The target is an HPt domain-containing protein from Desulfovibrionales.

Target sequence: MLGLFETQARERMVQLKAAQAAWDVTAARLCLHSLVNISGAVHAYGMSEQTKALGDAVKNDDRDMAGQLLEALEREVDLVLRQVVVLLAALAKDPASVWDAVLPD

Starting nanobody, numbered sequentially along the chain: QVQLVESGGGLVQPRGSLRLSCAASGFIDSIVAISWYRQAPGKEREMVSTILFRLSRTNYSDSVKGRFTISRDNAKNTVYLHMNSLKPEDTAVYYCNALTEDGNPWGQGTQVTVSS

All structures and binding effects described here are computed predictions, not measurements.

The first candidate changes I to L at position 31, in the binder's CDR1, where the backbone hydrogen-bonds to target Q83. Predicted binding is essentially unchanged, and the starting design remains the incumbent. L31 keeps the bond, which probably depends little on the side chain. Nearby, binder R54 gains a backbone bond to Q83 while binder D29 loses one.

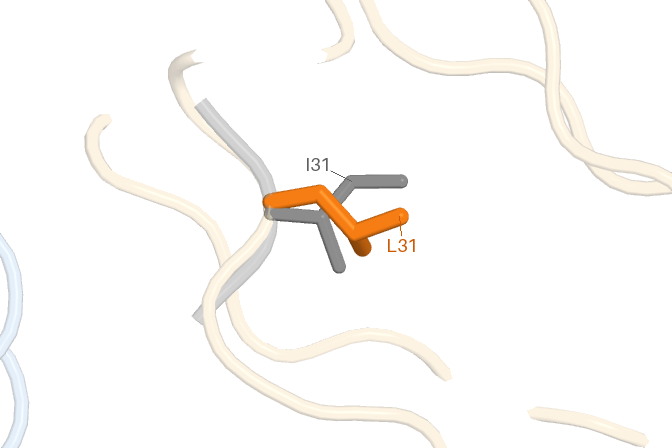
I to L at position 31, with the old side chain gray and the new one orange; target residues, blue in these close-ups, are too distant to appear here. Only one of the repeated predictions is pictured each time, with dashes for its possible hydrogen bonds; the text goes by what most predictions agree on, which may be fewer bonds.

The next candidate combines V to A at position 32, R to G at position 57 and N to R at position 59. In CDR1, V32 packs against target Q83 and V86. In CDR2, R57 lies against target H43 and V102 and hydrogen-bonds to the backbone of V102 and L103, while N59 rests on target A101 and V102. The combination is predicted to boost binding and becomes the incumbent. A32 adds target L87 to its contacts, G57 only grazes target A101, and R59 bonds to the backbone of target A96 while packing along S97, D100 and A101. The longer reach of R59 may offset the contacts lost at 57, but no change can be credited alone.

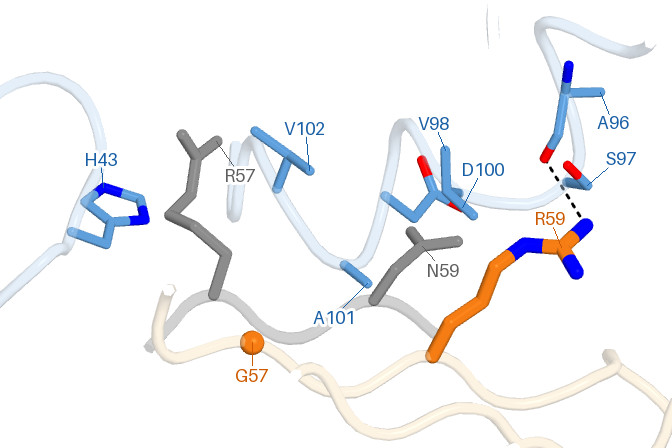
N to R at position 59 and R to G at position 57, with target H43, A96, S97, D100, A101 and V102.

Three changes follow: A to L at position 32, S to L at position 56 and E to W at position 101. A32 sits against target Q83, V86 and L87; S56 packs on target Y45 and shares a backbone hydrogen bond with H43; and E101, in CDR3, contacts target V86 and forms a salt bridge with R82. This candidate comes out far behind in the prediction and is dropped. No reliable pose emerges, so crowding by the larger side chains and loss of the charge pair are only possible explanations.

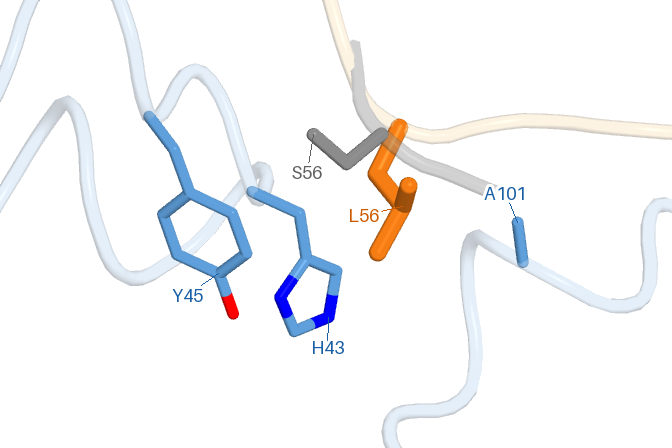
S to L at position 56, with target H43, Y45 and A101.

Another candidate carries D to S at position 29, R to I at position 54 and L to Y at position 55. D29 touches target L79. R54 forms a salt bridge with target E76, packs on V80 and Q83, and bonds to Q83 through its backbone. L55 lies among target V42, V84 and L87. The predicted effect is strongly negative, and the incumbent stays. S29 bonds to target R82, but I54 loses both polar links, packing on Q83 and L87. Y55 keeps V42 yet trades V84 and L87 for target L2, H43 and P104, and binder S56 loses its bond with H43. The ring may fit the leucine's hydrophobic site poorly, although its effect is not isolated.

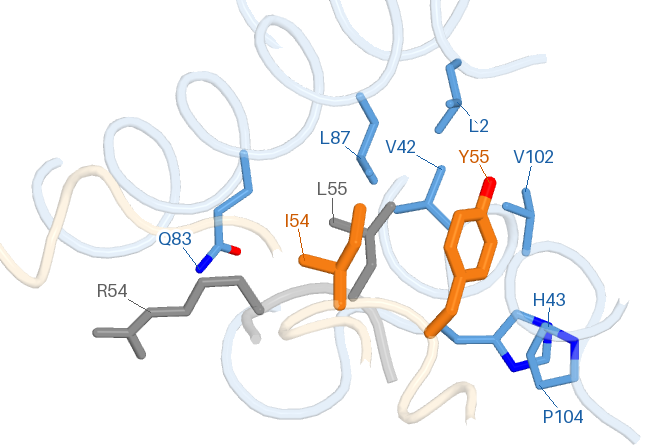
L to Y at position 55 and R to I at position 54, with target L2, V42, H43, Q83, L87 and P104.

R to S at position 54 is then tested alone, replacing the arginine that spans target E76, V80 and Q83. The computed effect is neutral, and R54 is retained. Serine keeps the V80 contact and the backbone bond to Q83 and adds a side-chain bond to Q83, while binder F27 gains contact with target R82. The E76 salt bridge thus appears dispensable, perhaps because other contacts compensate.

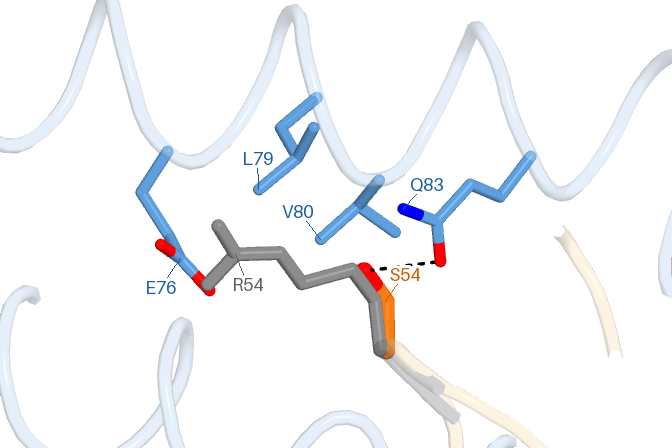
R to S at position 54, with target E76, L79, V80 and Q83.

The following candidate has R to I at position 54, L to S at position 55 and R to N at position 59. These replace the partner of target E76, the leucine against target V42, V84 and L87, and the arginine along target A96 to A101. It is far inferior by the score and is discarded. I54 packs on target V42 and V80, S55 touches only H43, and N59 only W99. Binder I31 and S56 also lose their hydrogen bonds to the target. Vacating the hydrophobic site at 55 is a plausible cause, though the other changes may contribute.

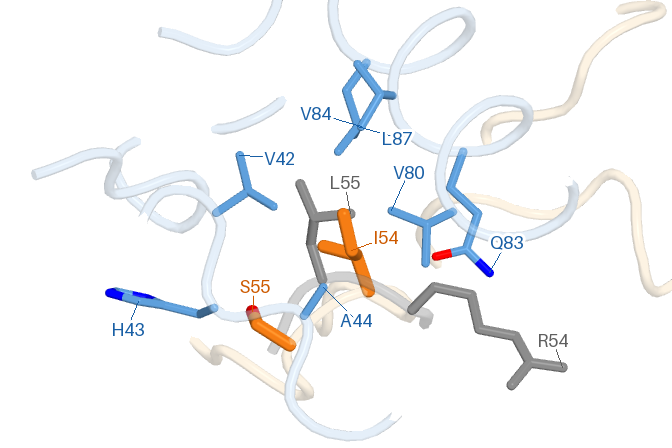
R to I at position 54 and L to S at position 55, with target V42, H43, V80, V84 and L87.

Next come A to Q at position 32, R to T at position 54 and R to K at position 59. The alanine faces target Q83, V86 and L87, and the arginines reach target E76 and A96, respectively. The set is predicted to diminish binding sharply and is not kept. Without a dependable pose, contacts cannot explain the result, though glutamine may be too long for the site alanine occupies.

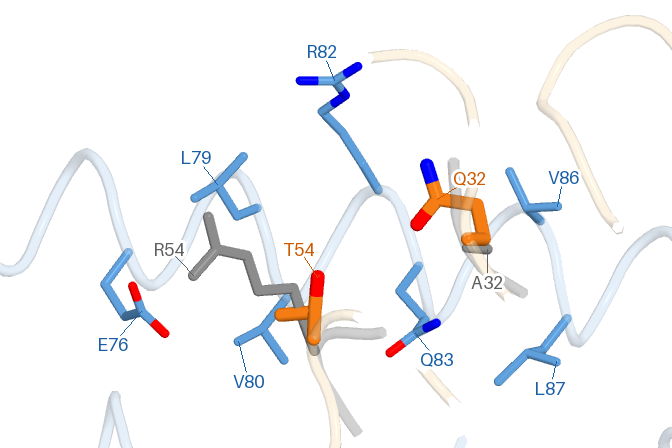
R to T at position 54 and A to Q at position 32, with target E76, V80, Q83, V86 and L87.

A single change, L to G at position 52, removes a CDR2 side chain that packs against target L87, A101 and V102. It is computed to be favorable, and this candidate becomes the incumbent. G52 hardly reaches V102, but binder S35 now packs on target W99, binder T50 meets target A101, and binder R59 forms a salt bridge with target D100. Some packing by binder A32, R54 and E101 is lost. Removing bulk, or freeing the backbone, may let the neighboring residues settle closer to this stretch of the target.

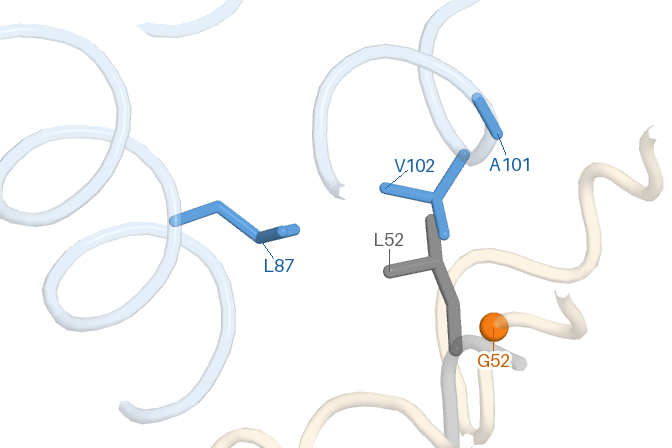
L to G at position 52, with target L87, A101 and V102.

From this incumbent, a candidate makes S to D at position 56, R to N at position 59 and N to E at position 104. S56 adjoins target H43 and Y45, R59 pairs with target D100, and N104, in CDR3, brushes target W99. The predicted effect is negative and large, so none is adopted. The complex has no trustworthy pose. Adding acids while removing an arginine could be poorly suited to a target segment bearing D100 and D105.

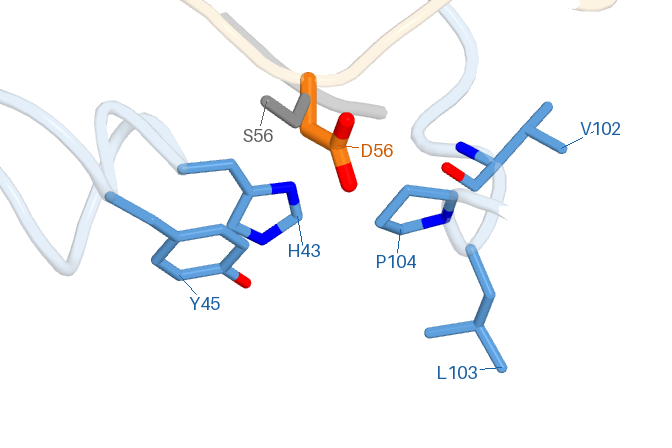
S to D at position 56, with target H43, Y45, V102, L103 and P104.

R to V at position 59 alone replaces the residue that packs on target D100 and A101 and pairs with the D100 charge. In the prediction it falls far behind, and R59 stays. Valine makes only marginal contact with target L87 and V98, and the binder shifts, losing the bond from its I31 to target Q83. A short, branched, nonpolar residue seems unable to hold this polar site. Charge is probably not the whole explanation, since the starting design docks with asparagine here.

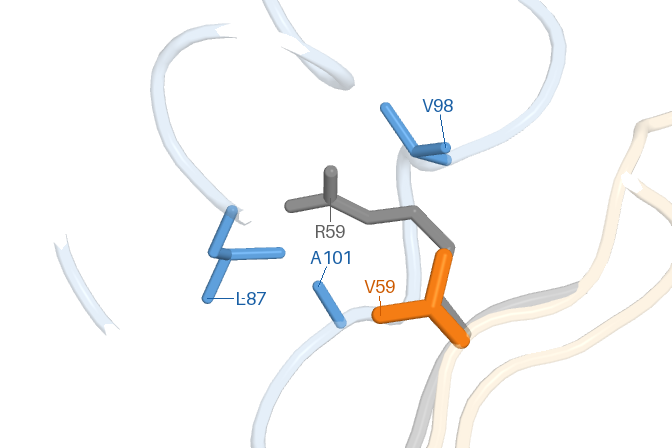
R to V at position 59, with the old binder laid onto the new pose, near target L87, V98 and A101.

A further candidate joins A to E at position 32, S to T at position 56 and T to L at position 100. A32 contacts target Q83 and V86, S56 holds target H43 and Y45, and T100, in CDR3, lightly touches target V86. The combination is computed to be highly unfavorable and is set aside. No credible pose is found. A charge against V86 or branching beside H43 could be responsible, but the effects cannot be separated.

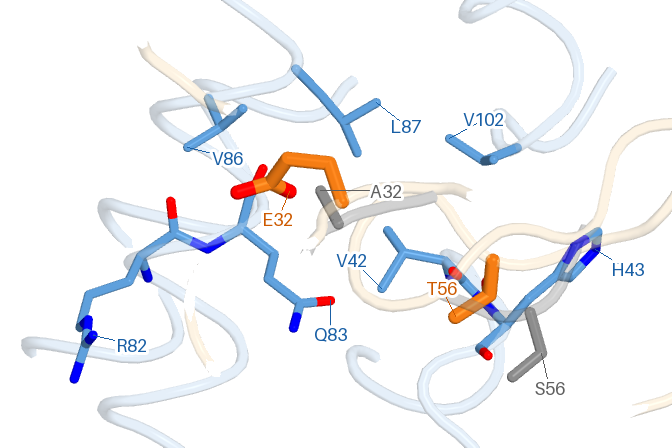
S to T at position 56 and A to E at position 32, laid onto the incumbent's pose, with target V42, H43, Q83 and V86.

The next set is D to V at position 29, F to D at position 53 and N to G at position 104. D29 rests on target L79, while F53 and N104 only skim target Q83 and W99, respectively. By the score the candidate is greatly inferior, leaving the incumbent in place. Its pose is unresolved, and the sparse original contacts do not explain the loss. These residues may instead help shape the binder's loops.

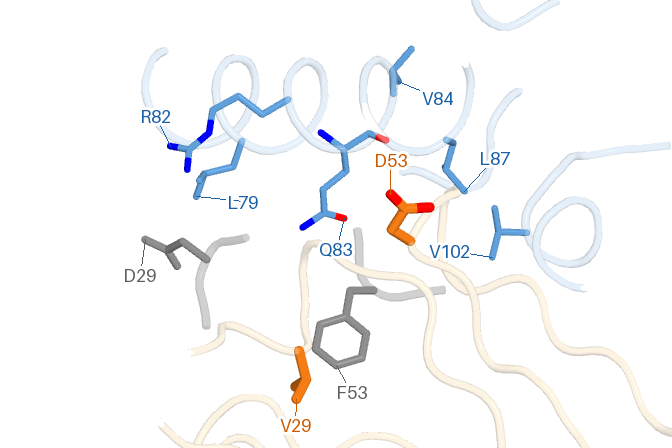
D to V at position 29 and F to D at position 53, laid onto the incumbent's pose, with target L79, R82, Q83 and L87.

D to N at position 29 removes the charge from the residue touching target L79. It comes out about level in the prediction, so D29 remains. Asparagine makes the same contact, suggesting that the charge matters little here.

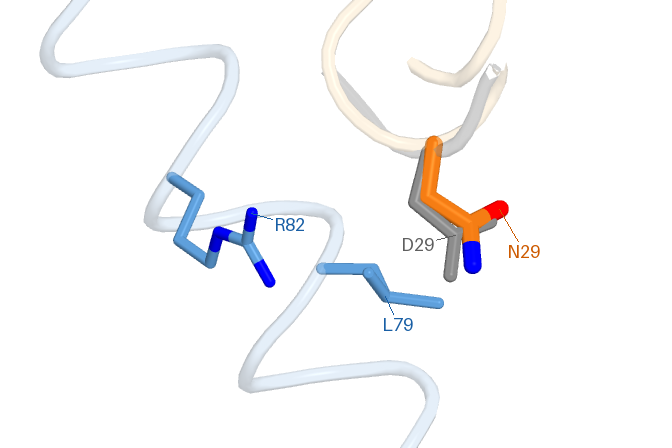
D to N at position 29, with target L79 and R82.

R to M at position 54 replaces the arginine that now pairs with target E76 and lies along L79, V80 and Q83. The change is predicted to diminish binding and is not carried forward. Methionine packs on all these residues and keeps the backbone bond to Q83, but forms no salt bridge. Since serine was tolerated in an earlier incumbent, the site may favor a side chain that makes a polar interaction, whether with E76 or Q83.

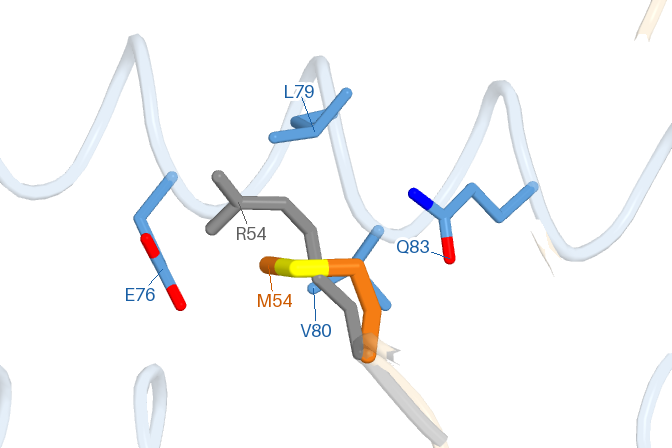
R to M at position 54, with target E76, L79, V80 and Q83.

F to Y at position 53 adds a hydroxyl to a ring at the fringe of target Q83. The prediction shows no appreciable difference, and F53 is kept. Tyrosine is equally peripheral, and its hydroxyl apparently finds no partner on the target.

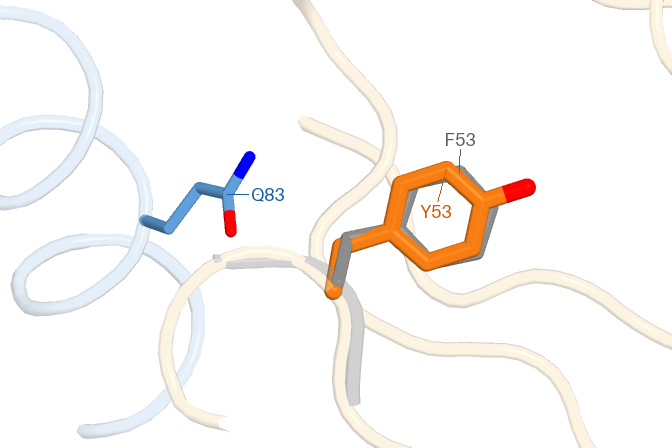
F to Y at position 53, with target Q83.

Another candidate brings together S to D at position 30, A to V at position 32 and G to K at position 57. S30 has no persistent target contact, A32 packs on target Q83 and V86, and G57 is only loosely in touch with target H43, A101 and V102. The candidate comes out ahead in the prediction and becomes the incumbent. D30 forms a salt bridge with target R82, and V32 keeps the alanine's contacts. K57 packs on target H43 and V102, bonds to the backbone of L103 and pairs with D105. Binder Y37 also meets target V98. The complementary charges likely help, although their separate contributions are unknown.

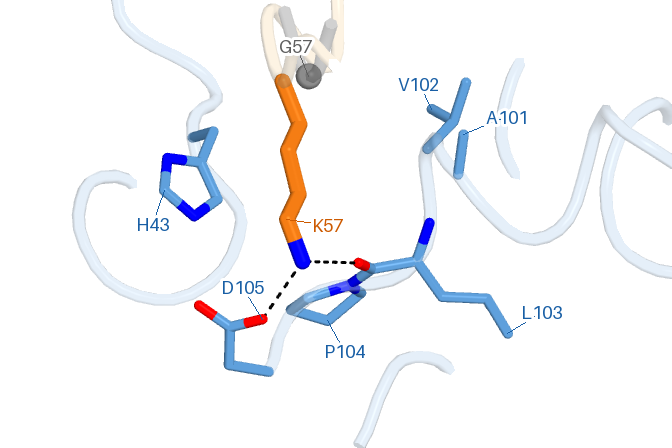
G to K at position 57, with target H43, V102, L103 and D105.

This incumbent is the best design overall, far superior to the start by the score, with a confidently modelled interface. It carries S to D at position 30, L to G at position 52, R to K at position 57 and N to R at position 59, with position 32 restored to valine.

Final sequence: QVQLVESGGGLVQPRGSLRLSCAASGFIDDIVAISWYRQAPGKEREMVSTIGFRLSKTRYSDSVKGRFTISRDNAKNTVYLHMNSLKPEDTAVYYCNALTEDGNPWGQGTQVTVSS

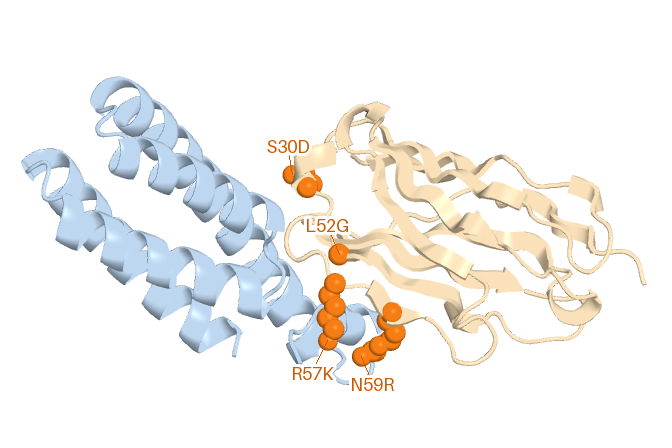
The final complex, with the target pale blue, the binder pale orange and side chains that differ from the start shown as orange spheres.

The predictions favor a binder that covers the target's hydrophobic surfaces and matches the surrounding charges. Binder L55 sits against target V42, V84 and V102, and binder L99 against target V86, L87, A90 and W99. Binder A33, S35 and T50 also pack on W99, while framework Y37 and M47 cover target V98. Target Q83 hydrogen-bonds to the binder's backbone at 31 and 54. Acids at binder 30 and 101 pair with target R82, and binder K57 and R59 pair with target D105 and D100.

Single changes support glycine over leucine at binder position 52, arginine over valine at 59, and arginine or serine rather than methionine at 54. Conservative changes at 29, 31 and 53 are predicted to make little difference. With less certainty, because the evidence comes from combined changes, the predictions favor alanine or valine at 32, leucine at 55 and serine at 56, and argue against longer side chains at 32, tyrosine or serine at 55, and larger or acidic residues at 56.